# A nanobody on the helical face of a winged helix-turn-helix regulator

The surface covered by this nanobody is mostly helical, with hydrophobic side chains lying among charged and polar ones. It belongs to the target, a winged helix-turn-helix transcriptional regulator from Eubacteriales.

Target sequence: MTNNLPECPVEIALLMIGEKWKFLILRELIRSHGKALRFSELKSGINNISDKMLSKNLKIMENAGLISRRVFAQVPPKVEYSLTELGTTLTPVLRSLFEWGTMYKQYVENKNEKENENE

Starting nanobody (VHH): QVQLVESGGGSVQAGGSLRLSCAASGVTSGLVAMGWFRQAPGKQREFVAAILVSNLATYYADSVKGRFTITRDNAKNTMYLQMDSLKPEDTAVYYCNAEKDVREFDLKKYWGQGTQVTVSS

Predicted starting complex, target first:
């Protein structure tokens, strides 16, 4: 198990959050403020994700211990997803990335305007 | 409702100084960044300076670096732009901007109405 992890902790973190779909799933679960979400609720919050892609990423994230999956035996079956305690520790990490991205967006916009002025 | 009100604009001779203020109201949480943009007649709005709320890191357009200083007074929820060594090319309407996280990782921009700065030769 541990022999498959990169040695660098940043690379380990990128395995968990460095992919668009995993980030968007985490974002929806953070926005729920502890409320468990059904598959359809997650899908509706994530533009253009297929059932196959959502299911694949949910399985990976469950196996990684970031989310938990609960099945209620009823008709039709109810399946819910929520952040684990470990999963919630990613919230401040994502917030730091968001803040940096906000600043970088302004840098890029300023650089593009300067290039346009020189033309 | 986030509202931004600029003040401190006016007319000044080249080489002079002005201090712009931007008072933010209706902001209880989620403010990520504040900044200044300017628009000269017939030109697109351009970035001037920005400040991050969390750590007060600052960024400047090259055209104003060393002449302009952005600061934020957390107690008054007010941002300032100290403009020194003003040049006629700094003449523009200056707009205050705020960027707020309105829903966990969903950034929204807010704009003030602008304040005129005129620098004459």

All structures and all effects on binding described here are computed predictions, not measurements. Residues are numbered sequentially along each chain, without an antibody numbering scheme. Each trial alters the best design so far, called the parent, and every substitution is in the binder.

## CDR3 and the patch around target I30 and F98

Trial 1 substitutes E to I at position 104, in CDR3, and is predicted to be neutral. The glutamate rests against target I30 and makes a backbone hydrogen bond to target R31. Isoleucine keeps both contacts and adds packing on R31, while neighboring binder R103 loses its own backbone bond to that arginine. The negative charge therefore seems dispensable here. The parent is retained.

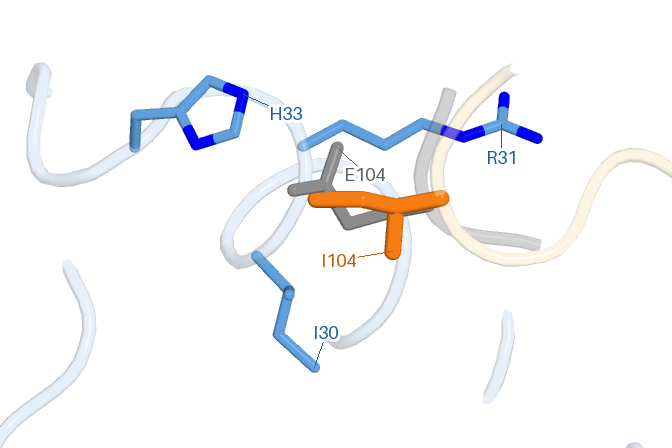
E to I at position 104 near target I30, R31 and H33, with the old side chain gray, the new one orange and target residues blue. The close-ups each come from a single predicted structure, whose polar contacts are dashed; the discussion ignores those that don't recur across predictions.

Trial 2, E to H at position 104, is expected to reduce affinity. Histidine preserves the backbone bond and touches target I30, R31 and H33. These contacts do not explain the decline, but they show that touching more residues need not improve a design. Glutamate stays.

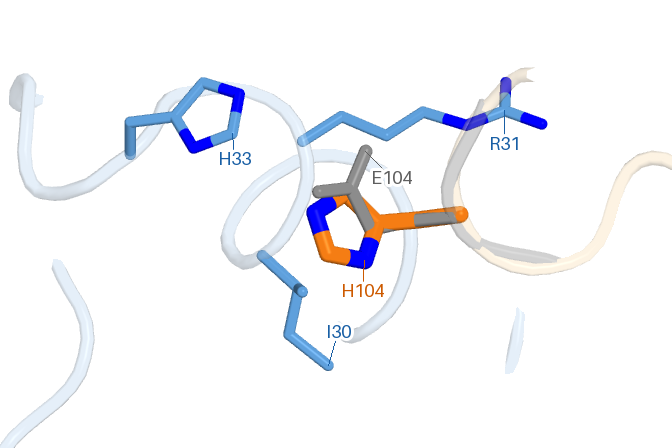
E to H at position 104, with target I30, R31 and H33.

In trial 3, F to L at position 105 scores far below the parent. The phenylalanine sits among target I30, L94 and F98 and also lies against target R27 and R95, whose long side chains offer nonpolar surface. The leucine variant cannot be placed reliably on the target, so its contacts are unknown. A smaller, nonaromatic side chain plausibly leaves this site underfilled.

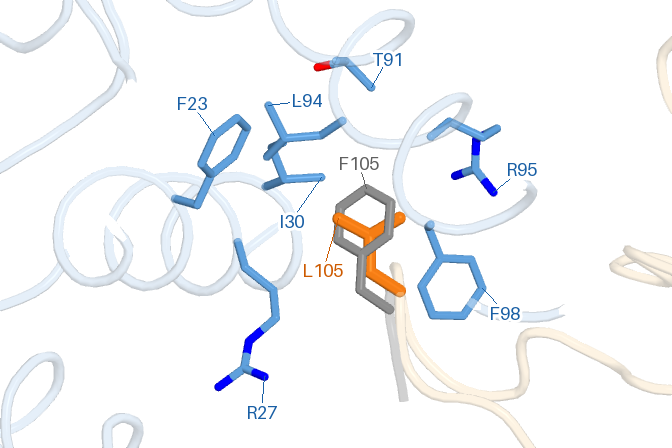
F to L at position 105, with target F23, R27, I30, T91, L94, R95 and F98.

Trial 4 makes the substitution F to W at position 105, which is predicted to be strongly deleterious. Again, no dependable complex emerges. Tryptophan is aromatic but bulkier, so the two results together suggest that the site selects for the size and shape of phenylalanine. F105 is kept.

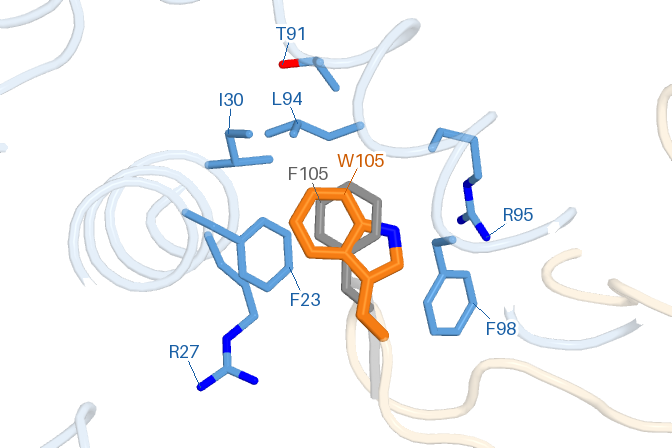
F to W at position 105, with target F23, R27, I30, T91, L94, R95 and F98.

Trial 5 combines E to N at position 104, D to Y at position 106 and L to W at position 107, and is predicted to bind much worse. In the parent, binder E104 meets target I30 and R31, binder D106 only grazes target R31 and F98, and binder L107 lies against target F98 and T102. The variant's binding mode is too uncertain to interpret. Two larger rings might crowd the loop, but no single substitution can be blamed, and all three are discarded.

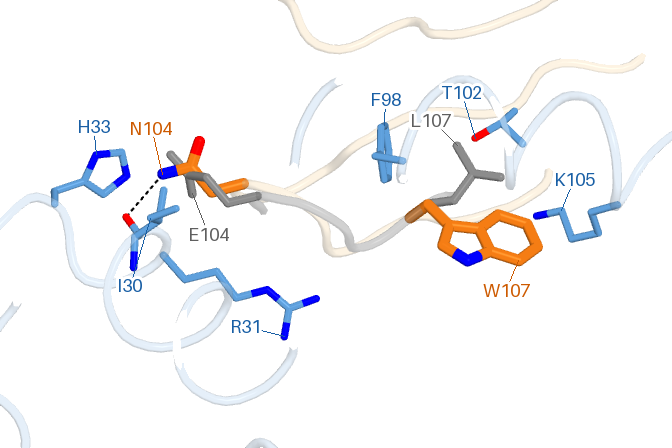
E to N at position 104 and L to W at position 107, with target I30, R31, H33, F98, T102 and K105.

## Around target M103 and Q106

Trial 6, Y to L at position 59 in CDR2, is expected to enhance affinity. Tyrosine contacts target M103, whereas leucine contacts both M103 and target Y107. The framework also settles differently: binder F37 gains target Q106 and E109, and binder F47 moves from target N110 to Q106. Binder E99 loses its hydrogen bond to Q106. The smaller, nonpolar side chain may let this face of the nanobody fit the helix more closely. This design becomes the parent.

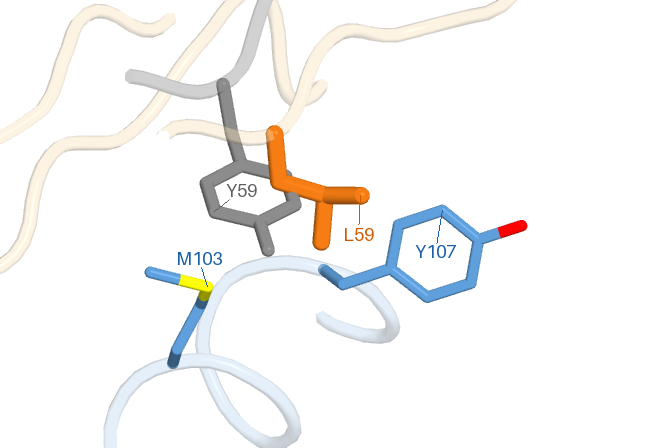
Y to L at position 59, with target M103 and Y107.

Trial 7 introduces M to E at position 34, in CDR1, and scores level with the parent. Both side chains only brush target Q106, so there appears to be little interaction to gain or lose. Methionine stays.

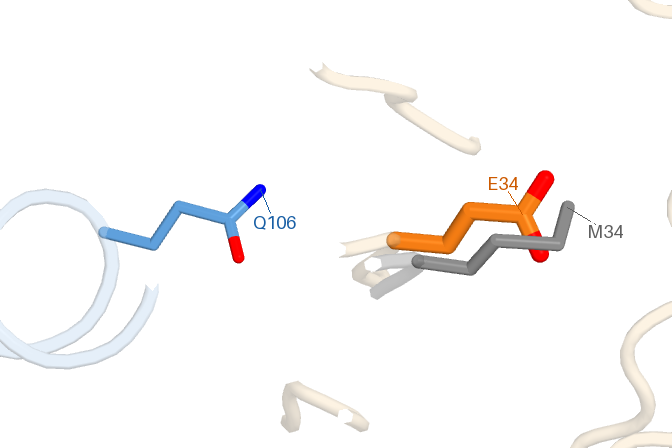
M to E at position 34, with target Q106.

## The edge at target R31 and H33

In trial 8, R to D at position 103 in CDR3 leaves predicted affinity about the same. The arginine lies against target R31 and bonds to it through the backbone, at the price of bringing two positive charges together. Aspartate gives up these contacts and hydrogen bonds to target H33. Binder E104 gains packing on R31 and H33 and a salt bridge to target R95, but binder F105 loses contact with target F23. The gains and losses apparently cancel, and the charge reversal is not carried forward.

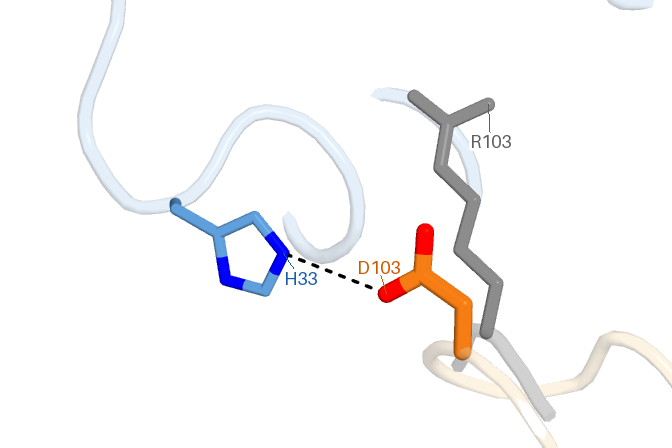
R to D at position 103, with target H33 and the old binder laid onto the new pose.

## Along the helix from target R95 to N110

Trial 9 substitutes E to Y at position 99, in CDR3, and is predicted to be beneficial. The glutamate touches target T102 and Q106. Tyrosine keeps both, extends along target K105 and hydrogen bonds to target E109. Its ring can cover the nonpolar parts of these side chains, and its hydroxyl can donate a bond to a carboxylate that glutamate would tend to repel.

Elsewhere, binder M34 gains a backbone hydrogen bond to target Q106, binder A50 meets the same glutamine, and binder E104 bonds to target H33. The benefit may thus be spread over several contacts. Y99 joins L59 in the new parent.

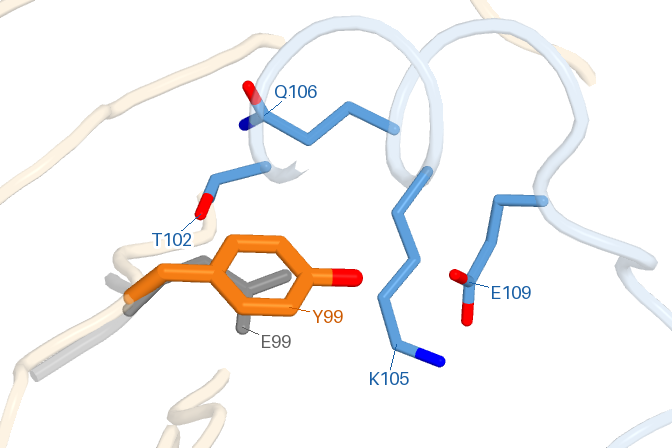
E to Y at position 99, with target T102, K105, Q106 and E109.

Trial 10 brings together S to G at position 54, N to D at position 97 and D to F at position 101, and scores far below the parent. In CDR2, glycine loses the serine's hydrogen bond to target E99. In CDR3, aspartate 97 keeps the asparagine's bond to target Q106 but places a negative charge near target E109. Phenylalanine 101 still touches target F98 but cannot make the aspartate's salt bridge to target R95.

Binder D106 gains a salt bridge to target R31, while the contacts that binder M34, A50 and E104 acquired in trial 9 disappear. Each substitution has a plausible cost, but their shares cannot be separated. None is kept.

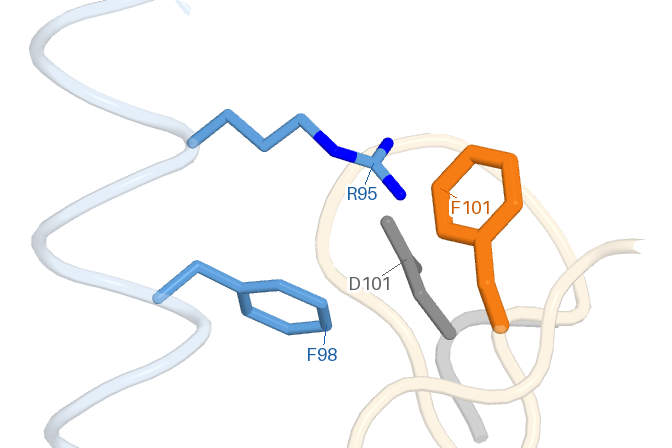
D to F at position 101, with target R95 and F98.

Trial 11, S to I at position 54, is predicted to bind worse. Isoleucine touches target E99 but has no hydroxyl to offer it. Replacing a hydrogen bond with nonpolar bulk beside a charged group is the likely cost, and serine remains.

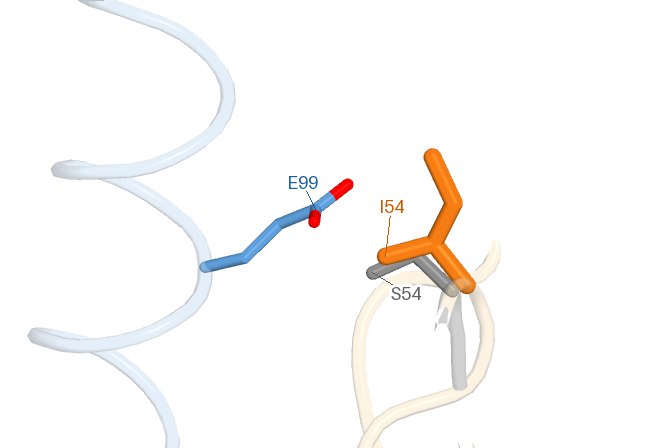
S to I at position 54, with target E99.

Trial 12 makes M to E at position 34 in the current parent, with no appreciable change in predicted affinity. Binder M34 now has a backbone hydrogen bond to target Q106, and glutamate retains only a glancing contact. That bond seems to contribute little, and the parent is unchanged.

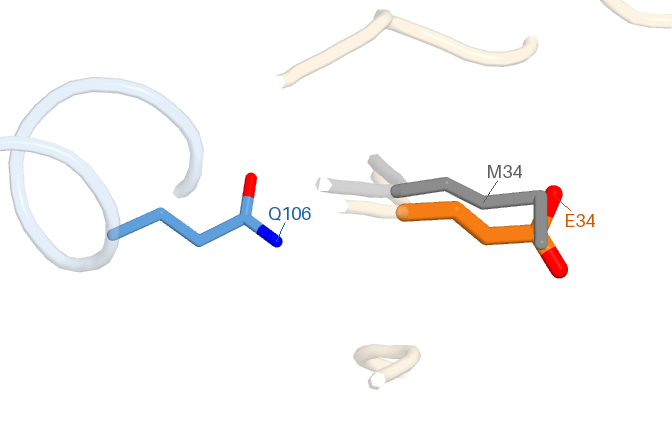
M to E at position 34, with target Q106.

In trial 13, Y to D at position 99 is expected to reduce affinity. Aspartate touches target T102 and hydrogen bonds to target Q106, but loses the tyrosine's contacts with target K105 and E109. Binder F47 gains packing and a backbone bond at target N110, while binder M34 and A50 lose their interactions with Q106 and binder F37 leaves E109. Both acidic residues tried here score below tyrosine, suggesting a preference for a long, uncharged side chain. Y99 is retained.

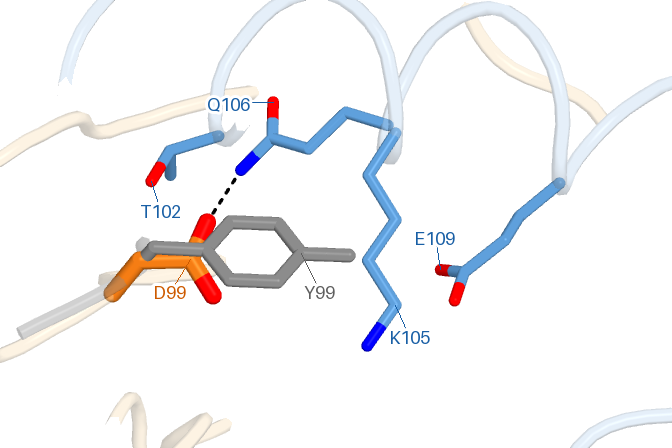
Y to D at position 99, with target T102, K105, Q106 and E109.

## CDR1 and the rim of the interface

Trial 14 combines A to L at position 33, A to V at position 57 and D to E at position 106, and is predicted to bind better. In CDR1, alanine 33 scarcely reaches target T102 and Q106, whereas leucine fits against both and against target M103. In CDR2, position 57 only skims M103 with either side chain. In CDR3, the longer glutamate turns the aspartate's marginal contact with target R31 into a salt bridge.

The gain comes despite the loss of the hydrogen bonds from binder M34 to target Q106 and binder Y99 to target E109, and of binder K109's packing on E109. The added packing and salt bridge are reasonable explanations, although neither is tested alone. All three substitutions enter the parent.

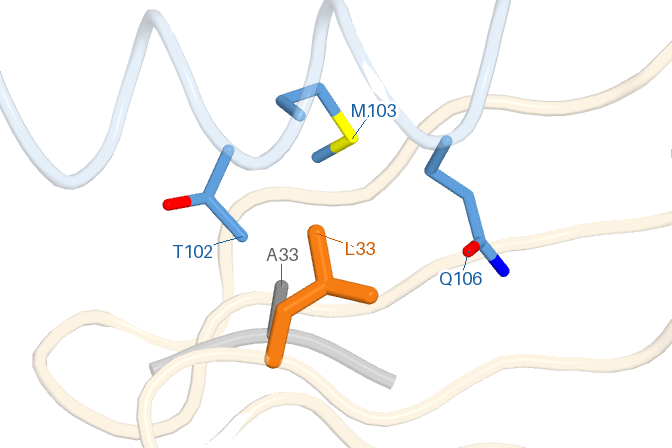
A to L at position 33, with target T102, M103 and Q106.

Trial 15 places M to E at position 34 beside the new leucine and is predicted to be neutral. Methionine has no persistent target contact in this parent, and glutamate just grazes target Q106. Binder Y99 recovers its hydrogen bond to target E109 without evident benefit. Methionine is kept.

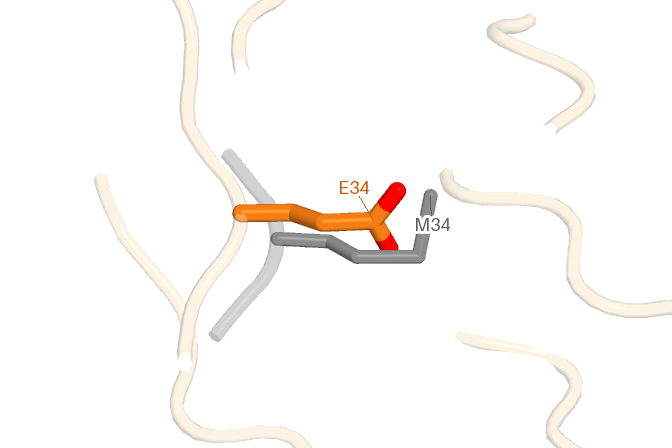
M to E at position 34, with no target residue close enough to be drawn.

Trial 16, K to R at position 108 in CDR3, scores about the same as the parent. Both positively charged side chains lie against E119 at the target's C-terminus, so the exchange alters little chemically. The bond from binder Y99 to target E109 reappears here too. Lysine stays.

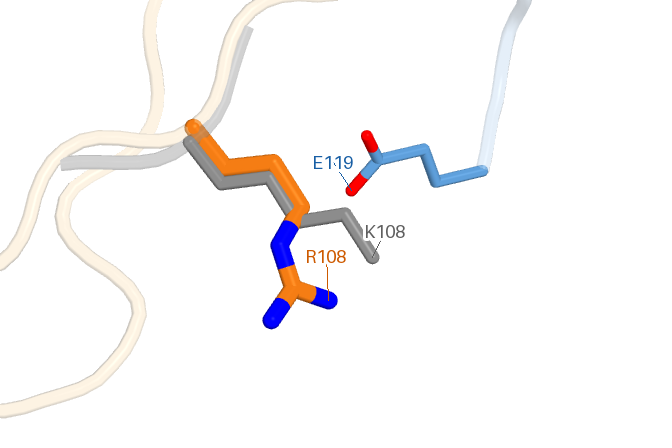
K to R at position 108, with target E119.

## What the target favors

The best design is that of trial 14, which carries L33, V57, L59, Y99 and E106. It is predicted to bind much better than the starting nanobody, and its modelled interface is moderately confident.

Final sequence: QVQLVESGGGSVQAGGSLRLSCAASGVTSGLVLMGWFRQAPGKQREFVAAILVSNLVTLYADSVKGRFTITRDNAKNTMYLQMDSLKPEDTAVYYCNAYKDVREFELKKYWGQGTQVTVSS

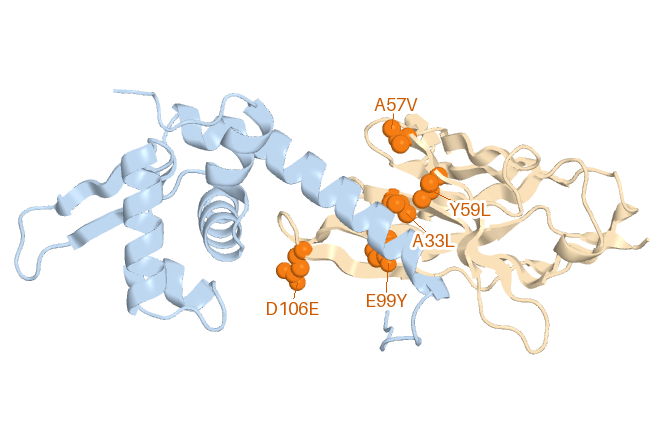
The whole final complex, with the target pale blue, the binder pale orange and the side chains that differ from the start as orange spheres.

The predictions favor phenylalanine at binder position 105, set among target F23, R27, I30, L94, R95 and F98. Along the target helix bearing M103 and Q106, they favor leucine at binder position 59 and tyrosine at 99, whose packing seems to matter more than its intermittent hydrogen bond. Leucine at 33 and glutamate at 106, the latter facing target R31, are supported only as a group with valine at 57.

Polar contacts complete the modelled interface. Binder position 54 favors serine as a hydrogen-bond partner for target E99. Binder N97 bonds to target Q106 and binder D101 pairs with target R95, though neither is varied alone. Binder positions 34, 103 and 108 tolerate the substitutions tried, and 104 accepts isoleucine.

The predictions argue against leucine or tryptophan at binder position 105, acidic residues at 99, isoleucine at 54 and histidine at 104. They also disfavor combining N104 with Y106 and W107, or G54 with D97 and F101.